# A nanobody against the nitrogen fixation protein NifU

A helical glutamate stood out on this face of NifU, the nitrogen fixation protein from Carnobacteriaceae. It lay in an acidic stretch beside a patch of nonpolar side chains, and the starting nanobody met it with both framework and loop residues. All structures and outcomes described here were predicted by a model, and none was measured.

Target sequence: MGLSKLDQLYRQVILDHSQHPHHYGKLDESTRTIELNNPTCGDVIQLHFLIEDDRITDIRFSGHGCTISKASASMMTDLMVGKTLEEALQLEKQFSLLVQGEEVQDVEELGDAVLLSGVAKFPARIKCATLSWKALEKALAE

Starting nanobody: DVQLQESGGGLVQAGGSLRLSCAASGSIDTLYVIGWWRQAPGKEREFVARIILKSTIQLADSVKGRFTISIDSAENTLALQMNRLKPEDTAVYYCFALRSTSYWGQGTQVTVSS

Backbone model:
């Protein structure tokens, strides 16, 4: 029964991001760093940014957490490389709407992160999915 | 790699109907988003209709009640039924798909005369 080929693909993509995260690690000389934790499940994320001329030229994440939080961070860092700070904050805003089940106007710009739209059905998982994105928002708001 | 080919465009009188079709080279059932955008001369490309994860349908406010978007899984095609067409609907209509990256068709011209 291949009732949910998209569901199977979605689980595989999320698992692959969690097990083989993109942009994982730290930067020796970063422009900004931040650490944020989710006290509900103990997830911790650290972000390191290299920012030149109001544009993210490199971003890395590290820490530990559940499958969803790691996959979300991997997807987020893929999107943010090359973005201006304004573009990055706008993407964060749209991702927040997506995982809350709200309408997103520029869904085509969210790449693999669109797959996380299903967490809206599970309120406890929304914090896992958003942890890295909120860390980005806080780091860039200064 | 997903290739998209639109068909069904043409010239129609105001108030008329057209049905656009988009054929995909890979399985349409694996796409995160599939939909239609349009671009009128001298304007930016704008969203028309899309289907997200084969479940959520979204339509631009300007076409709600007039346009219907659907997938035919057996034919592996996306369709846009356009009713009560207005001259303002005149544009090149592009098929769009998202799977990790974005894919665009070549476009099909729709011209609505008064």
């Amino acid at each position: 029964m291949g009732l949910s080929k998209l569901d199977q693909l979605y689980r595989q993509v999320i698992l692959d991001h969690s097990q083989h995260p993109h942009h994982y690690g730290k930067l020796d000389e970063s422009t900004r760093t931040i650490e944020l934790n989710n006290p509900t499940c103990g997830d911790v994320i650290q972000l390191h940014f290299l920012i030149e001329d109001d544009r993210i030229t490199d971003i890395r994440f590290s820490g530990h957490g559940c499958t969803i939080s790691k996959a979300s961070a991997s997807m987020m860092t893929d999107l943010m490389v090359g973005k201006t700070l304004e573009e990055a904050l706008q993407l964060e805003k749209q991702f927040s709407l997506l995982v809350q089940g709200e309408e997103v106007q520029d869904v085509e710009e969210l790449g693999d992160a669109v797959l996380l739209s299903g967490v809206a059905k599970f309120p406890a998982r929304i914090k896992c999915a958003t942890l890295s994105w909120k860390a980005l928002e806080k780091a860039l708001a200064e | 790699d997903v290739q998209l080919q639109e068909s069904g465009g043409g010239l129609v009188q105001a108030g008329g109907s057209l049905r656009l079709s988009c054929a995909a080279s890979g399985s349409i059932d694996t796409l995160y988003v599939i939909g239609w955008w349009r671009q009128a001369p001298g304007k930016e490309r704008e969203f028309v209709a899309r289907i997200i994860l084969k479940s959520t349908i979204q339509l631009a406010d300007s076409v709600k009640g007039r346009f219907t978007i659907s997938i035919d899984s057996a034919e592996n095609t996306l369709a846009l039924q356009m009713n009560r067409l207005k001259p303002e609907d005149t544009a090149v209509y592009y098929c769009f798909a998202l799977r990790s990256t974005s894919y665009w068709g070549q476009g099909t011209q729709v011209t609505v005369s008064s």

Numbering runs sequentially along each chain and follows no antibody scheme. The glutamate was target E108. Every mutation was in the binder, and each variant was made from and compared with the template, the best design up to that point.

## Variant 1: Y32->W/I52->V

Y32 in CDR1 lay against target L9, G111, D112, V114 and L115 and hydrogen-bonded to D112, while I52 in CDR2 touched target V107. The model suggested that the pair left affinity much higher than before, and the variant became the template.

W32 kept target L9, L115 and the D112 bond, trading its other contacts for Y10 and V13. V52 still met target V107. Binder L53 shifted from target L6 to Y10, adding a backbone hydrogen bond, while binder T30 gained target L9 and binder V33 lost target V107. The larger indole may have fitted the nonpolar patch better, although neither mutation was tested alone.

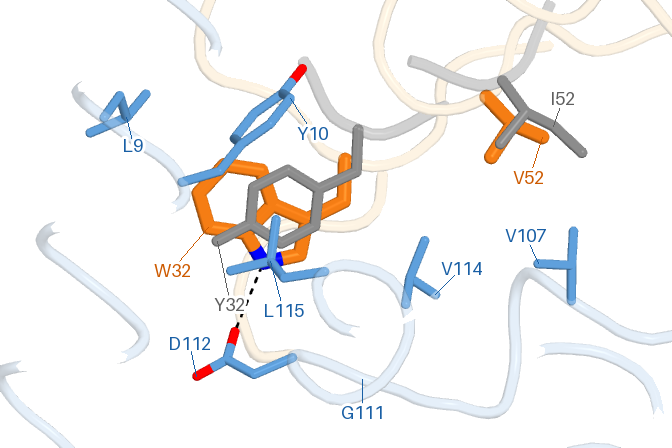
Y32->W/I52->V near target Y10, V107, D112 and L115, with old side chains gray, new ones orange and target residues blue. Each close-up shows one of several predicted models, with close polar atoms joined by dashes; a bond that most other predictions lack is treated as absent in the text.

## Variant 2: L53->M

L53 in CDR2 rested on target Y10 and V114, its backbone hydrogen-bonded to Y10. Per the model, methionine probably impaired recognition, and the template was kept.

M53 retained these contacts and added target L115, so the contacts did not explain the loss. Ordering a more flexible side chain may have carried a cost.

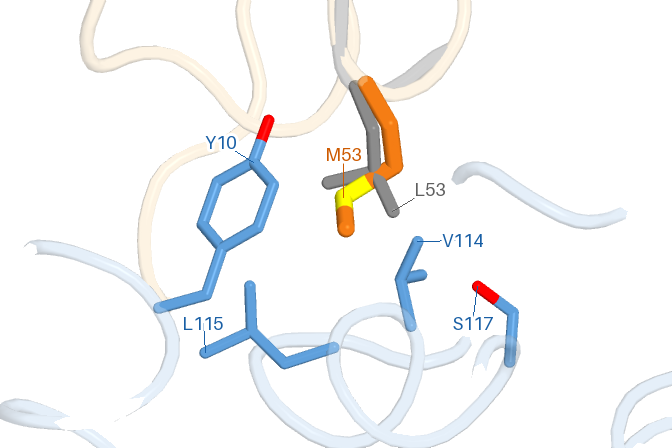
L53->M beside target Y10, V114, L115 and S117.

## Variant 3: W32->L/R50->N

W32 covered the target's nonpolar patch. R50 in CDR2 hydrogen-bonded to the backbone of target V104 and Q105, leaned on V107 and formed a salt bridge with E108. Relative to the template, the pair was predicted to be highly detrimental to binding and was dropped.

No reliable binding geometry emerged. Both replacements were smaller, and the loss of the indole, the positive charge or both could have been responsible.

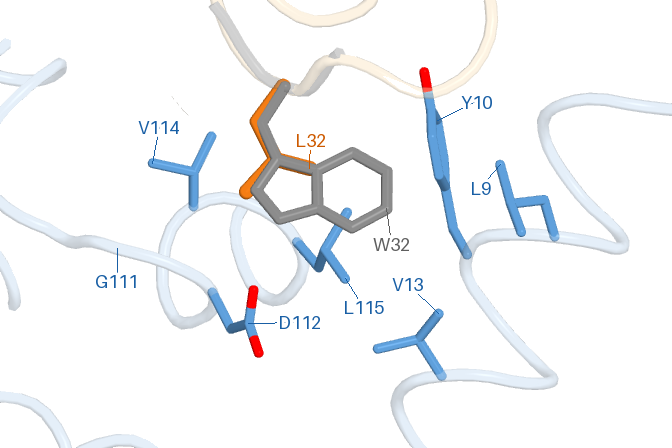
W32->L laid onto the template's pose, near target Y10, V13, D112 and L115.

## Variant 4: L53->V

L53 contacted target Y10 and V114. After mutation to valine, the binder was expected to show a large loss in affinity, so leucine stayed.

V53 touched target Y10 but lost V114 and the backbone hydrogen bond, and binder K54 left target L6. Valine was probably too short. Together with the methionine result, this suggested a need for leucine's shape as well as its hydrophobicity.

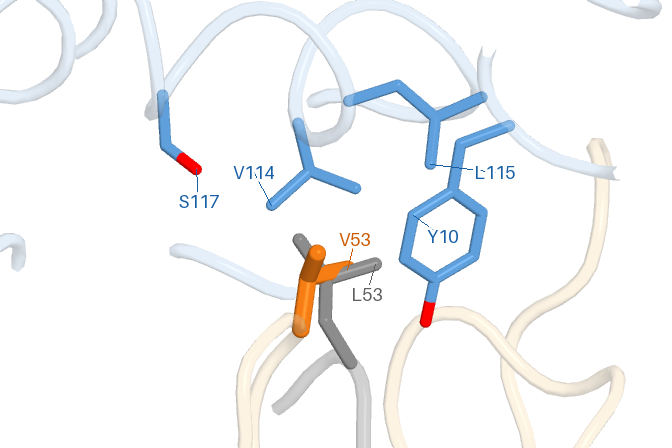
L53->V beside target Y10, V114, L115 and S117.

## Variant 5: R99->H/S100->A

In CDR3, R99 only grazed target G111 and D112, while S100 hydrogen-bonded to D112. As modelled, these mutations greatly weakened binding, and neither was retained.

The binder could not be placed with confidence. Removing a hydroxyl and most of a positive charge plausibly made the loop a poorer partner for the target aspartate.

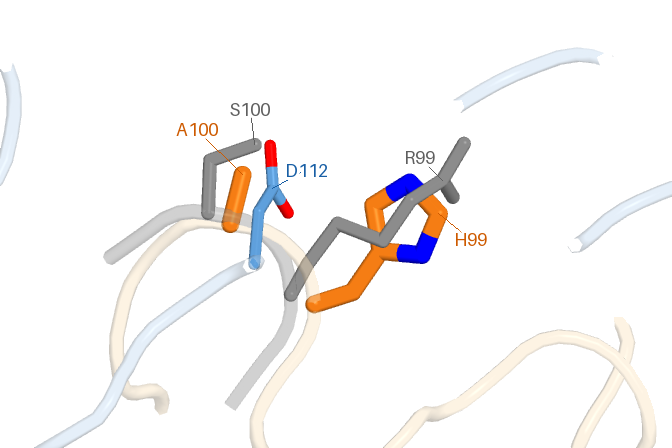
R99->H/S100->A beside target D112.

## Variant 6: R50->I/K54->R/L98->I

R50 paired with target E108, K54 in CDR2 touched target L6, and L98 in CDR3 lay on target E108 and G111. The model suggested that the combination left affinity far lower, and the template stood.

The complex had no dependable arrangement. Isoleucine could supply neither the salt bridge nor the hydrogen bonds of R50, though the other mutations may also have contributed.

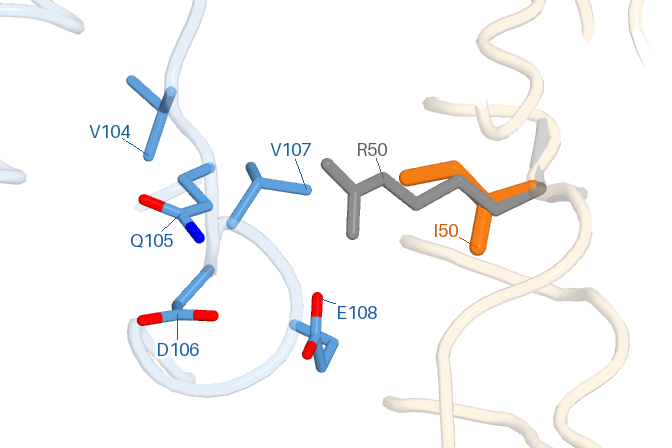
R50->I laid onto the template's pose, near target V104, Q105, V107 and E108.

## Variant 7: T30->N/K54->G/Q58->N

T30 in CDR1 touched target L9. In CDR2, K54 touched target L6 and Q58 brushed target E103, V104 and V107. Per the model, the combination probably enhanced recognition, and it became the template.

N30 only skimmed target L9, G54 only skimmed target L6 and Y10, and N58 had no lasting contact. These sparser contacts did not explain the gain. Glycine may have relaxed CDR2, but its effect was not isolated.

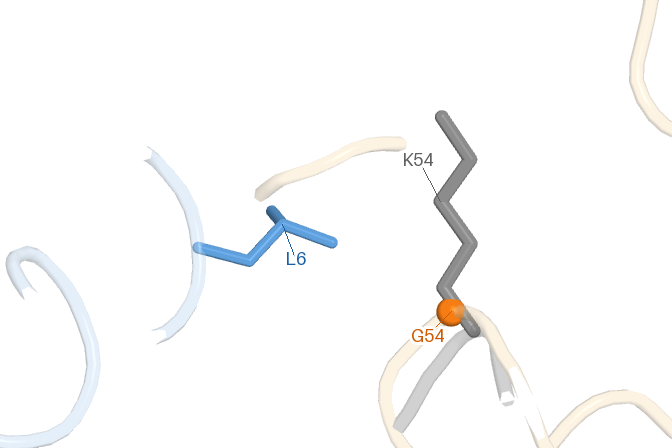
K54->G beside target L6.

## Variant 8: W32->F/S100->G

W32, on the nonpolar patch, and S100 both hydrogen-bonded to target D112. The pair was predicted to be strongly detrimental to binding relative to the template and was set aside.

F32 lay against target Y10, V13, D112 and L115 without a hydrogen bond, while G100 bonded to D112 through its backbone. Loss of the side-chain donors around that carboxylate was a plausible cause.

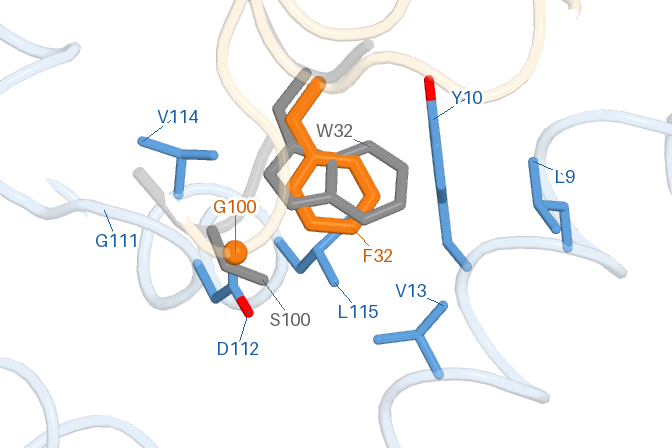
W32->F/S100->G near target Y10, V13, D112 and L115.

## Variant 9: R50->E/G54->D

R50 bridged to target E108, and G54 lay at the fringe of target L6 and Y10. After these mutations, the binder showed a steep loss in computed affinity, leaving the template in place.

No trustworthy pose was found. The added carboxylates were probably repelled by the acidic site.

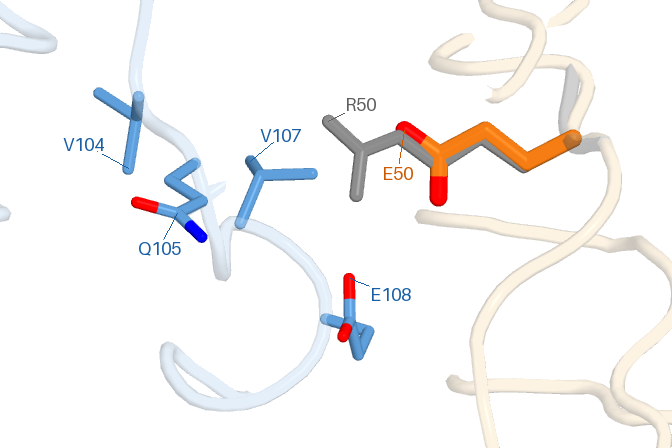
R50->E laid onto the template's pose, near target V104, Q105, V107 and E108.

## Variant 10: R50->Y/V52->Y

R50 held target V104, Q105, V107 and E108, while V52 lightly touched target V107 and V114. In the prediction, the two tyrosines sharply weakened binding and were not kept.

The binder adopted a different pose, with Y50 on target K5 and L9, and Y52 on target Q12 and D16, hydrogen-bonding to the latter. The bulky rings may have been incompatible with the earlier fit.

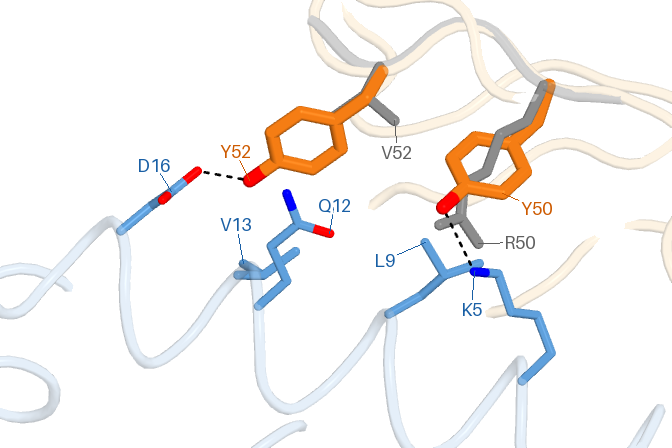
R50->Y/V52->Y near target K5, L9, Q12 and D16, with the template laid onto the new pose.

## Variant 11: L98->R

L98 lay against target E108 and G111. Arginine was predicted to be beneficial for binding relative to the template and was carried forward.

R98 preserved both contacts, hydrogen-bonded to the backbone of target E108 and formed a salt bridge with E109. Binder W32 exchanged target L9 for V114, and binder S100 now bonded to target D112 through its backbone. Arginine probably suited the position because its aliphatic stem could replace leucine while its charged tip complemented the acidic surface.

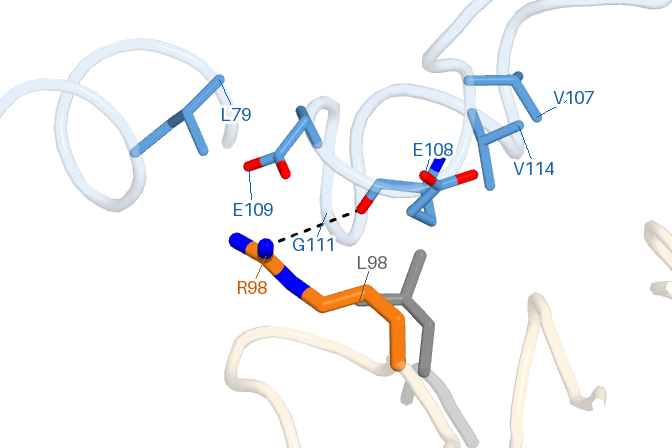
L98->R near target E108, E109 and G111.

## Variant 12: W32->Y/G54->R/R98->Y

W32 covered target Y10, V13, V114 and L115, G54 grazed target L6 and Y10, and R98 paired with target E109. After the triple mutation, the binder was expected to lose much of its affinity, and the template was retained.

Y32 kept target L115 and the D112 bond but lost Y10, V13 and V114. R54 reached target L6. Y98 bonded to the backbone of target E108 and G111 but made no salt bridge. Binder V33 and W37 also left target E108, and binder D29 left target L6. The penalty may have been spread across these losses.

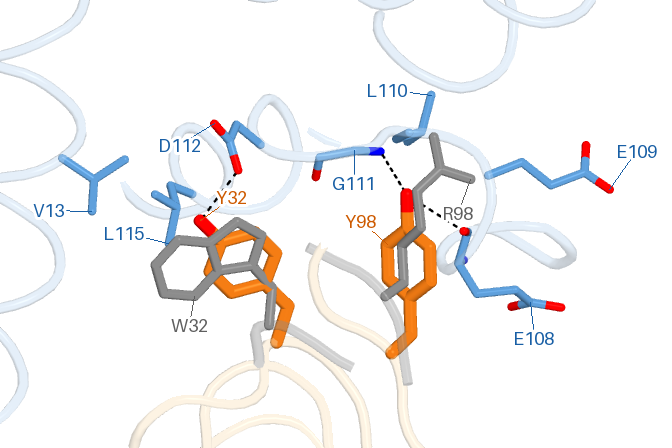
W32->Y/R98->Y near target V13, E108, E109, D112 and L115.

## Variant 13: D29->F/S100->N

D29 in CDR1 touched target L6, and the S100 backbone bonded to target D112. As computed, the pair greatly weakened binding and was discarded.

F29 reached target M1 as well as L6, and N100 bonded to both backbone and side chain of target D112. However, binder W37 left target E108, and binder R98 lost target G111 and its bond to the E108 backbone. The local gains may have come at the expense of the central fit.

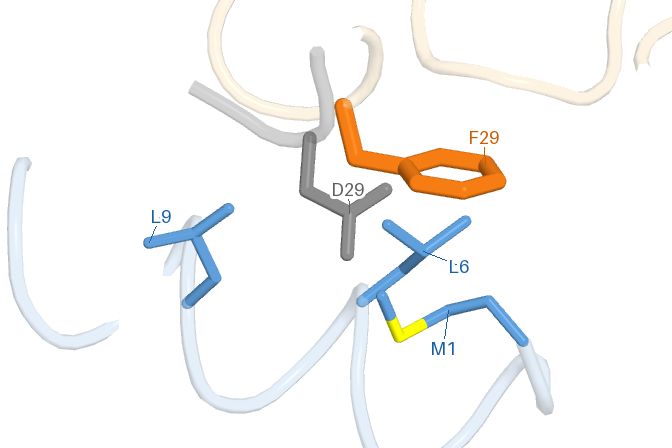
D29->F beside target M1, L6 and L9.

## Variant 14: N30->T/W32->F/V33->A

Within CDR1, N30 skimmed target L9, W32 joined the nonpolar patch to target D112, and V33 touched target E108. The model suggested that the combination left affinity much lower, so it was not adopted.

The binding mode was uncertain. Smaller side chains at binder positions 32 and 33 may have loosened the packing, and phenylalanine lacked the indole's donor.

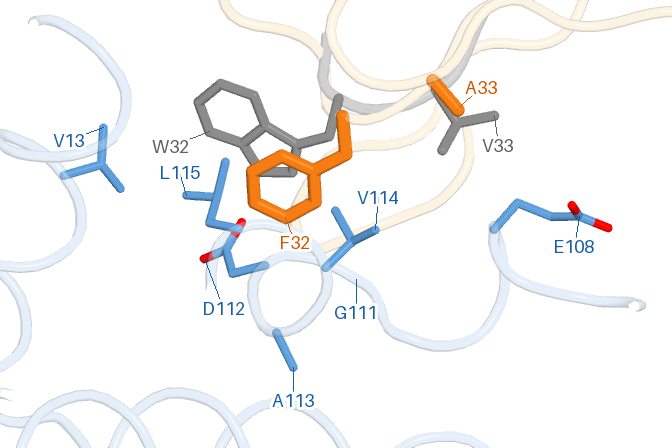
W32->F/V33->A laid onto the template's pose, near target V13, E108, D112 and L115.

## Variant 15: R50->N/R98->K/S100->G

R50, R98 and S100 engaged target E108, E109 and D112, respectively. Per the model, these mutations probably impaired recognition severely, and the template remained.

No convincing complex formed in the prediction. Lysine preserved a charge, but removing both guanidinium groups and the hydroxyl plausibly undermined the polar network.

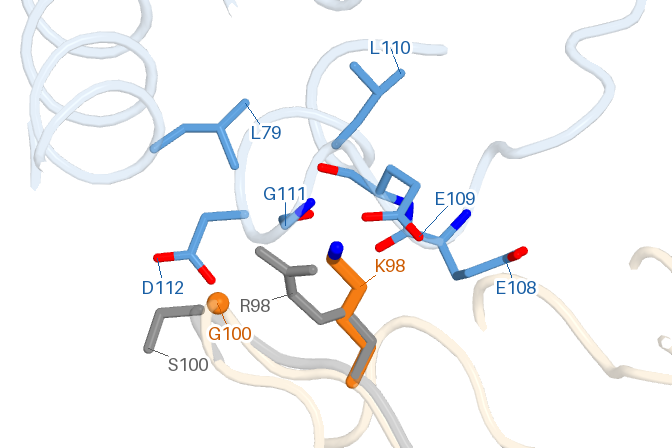
R98->K/S100->G laid onto the template's pose, near target E108, E109 and D112.

## Variant 16: R50->Y

R50 linked target E108 with the backbone of V104 and Q105. Tyrosine was predicted to be very detrimental to binding relative to the template, and arginine stayed.

The pose was unresolved. This single mutation isolated position 50, where a rigid, neutral ring presumably could not replace arginine's charge and multiple donors.

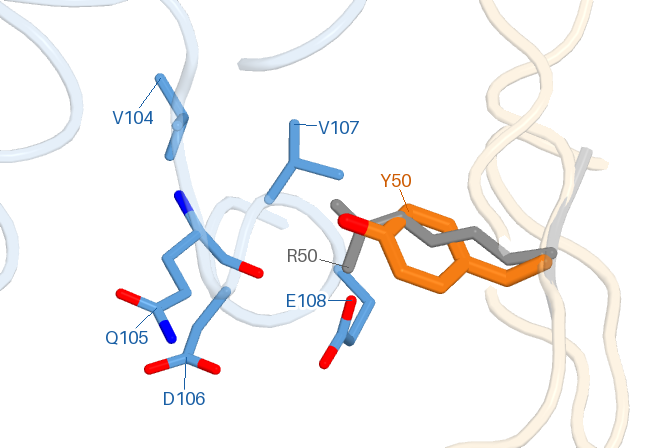
R50->Y laid onto the template's pose, near target V104, Q105, V107 and E108.

## Variant 17: W32->P

W32 rested on target Y10, V13, V114 and L115 and bonded to D112. After mutation to proline, the binder showed a large loss in predicted affinity, and tryptophan was kept.

The model could not settle on a placement. Proline removed the broad ring and its donor, and may also have distorted CDR1.

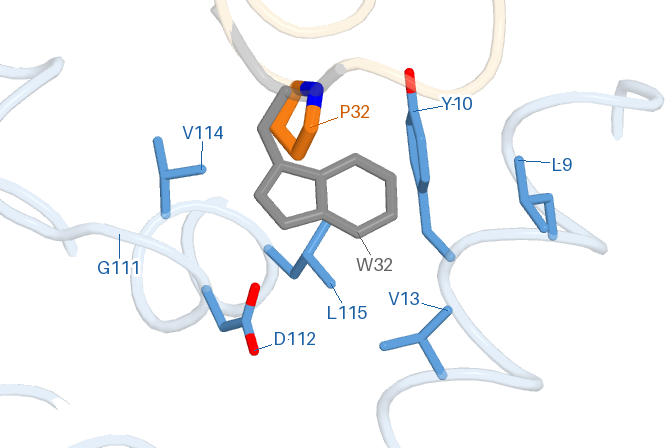
W32->P laid onto the template's pose, near target Y10, V13, D112 and L115.

## Variant 18: W32->D/S100->D

W32 and the S100 backbone both bonded to target D112. As modelled, the two aspartates weakened binding greatly and were not retained.

No pose was well supported. The mutations probably crowded negative charge around target D112 while leaving the nonpolar patch uncovered.

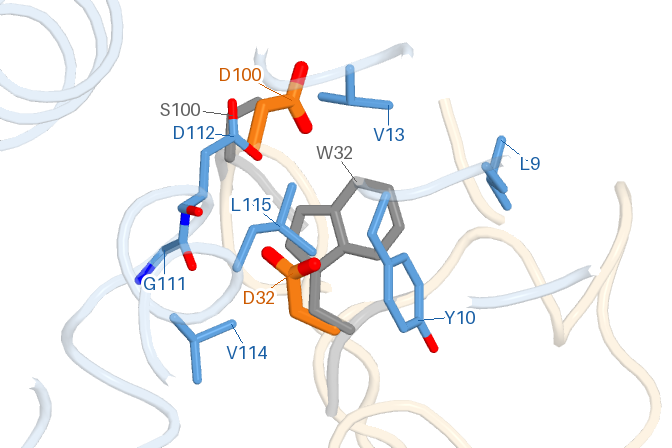
W32->D/S100->D laid onto the template's pose, near target Y10, V13, D112 and L115.

## The best design and what the predictions favored

Variant 11 was the best overall, carrying T30->N/Y32->W/I52->V/K54->G/Q58->N/L98->R. It was predicted to bind far better than the starting nanobody, and its interface was modelled with confidence.

Final sequence: DVQLQESGGGLVQAGGSLRLSCAASGSIDNLWVIGWWRQAPGKEREFVARIVLGSTINLADSVKGRFTISIDSAENTLALQMNRLKPEDTAVYYCFARRSTSYWGQGTQVTVSS

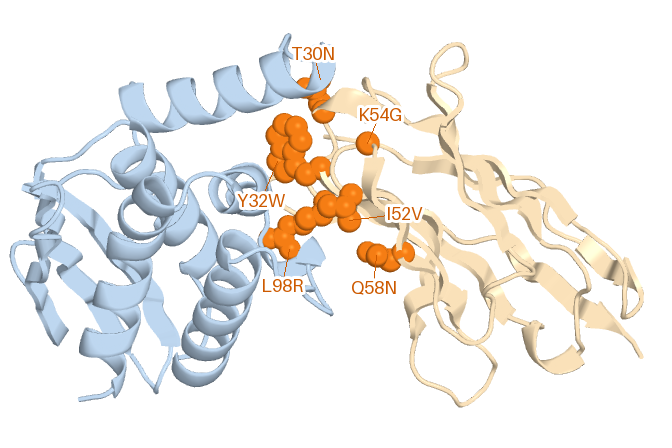
The whole final complex, with the target pale blue, the binder pale orange and side chains that differ from the start as orange spheres.

Against the target's acidic stretch, the predictions favored long, positive side chains rich in donors. Binder R50 served target E108 and the backbone of V104 and Q105, and binder R98 served target E109. Binder V33, W37 and F96 packed around target E108, although the last two were never varied.

Against the nonpolar patch, they favored tryptophan at binder position 32, combining a broad ring with a donor for target D112, and leucine at binder position 53, fitting target Y10 and V114. Serine was retained at binder position 100, beside target D112, though its replacements always came with other mutations.

The predictions argued against replacing binder R50 or W32, putting valine or methionine at position 53, and adding negative charge at the interface. Extra contacts at the rim were no assurance of higher predicted affinity.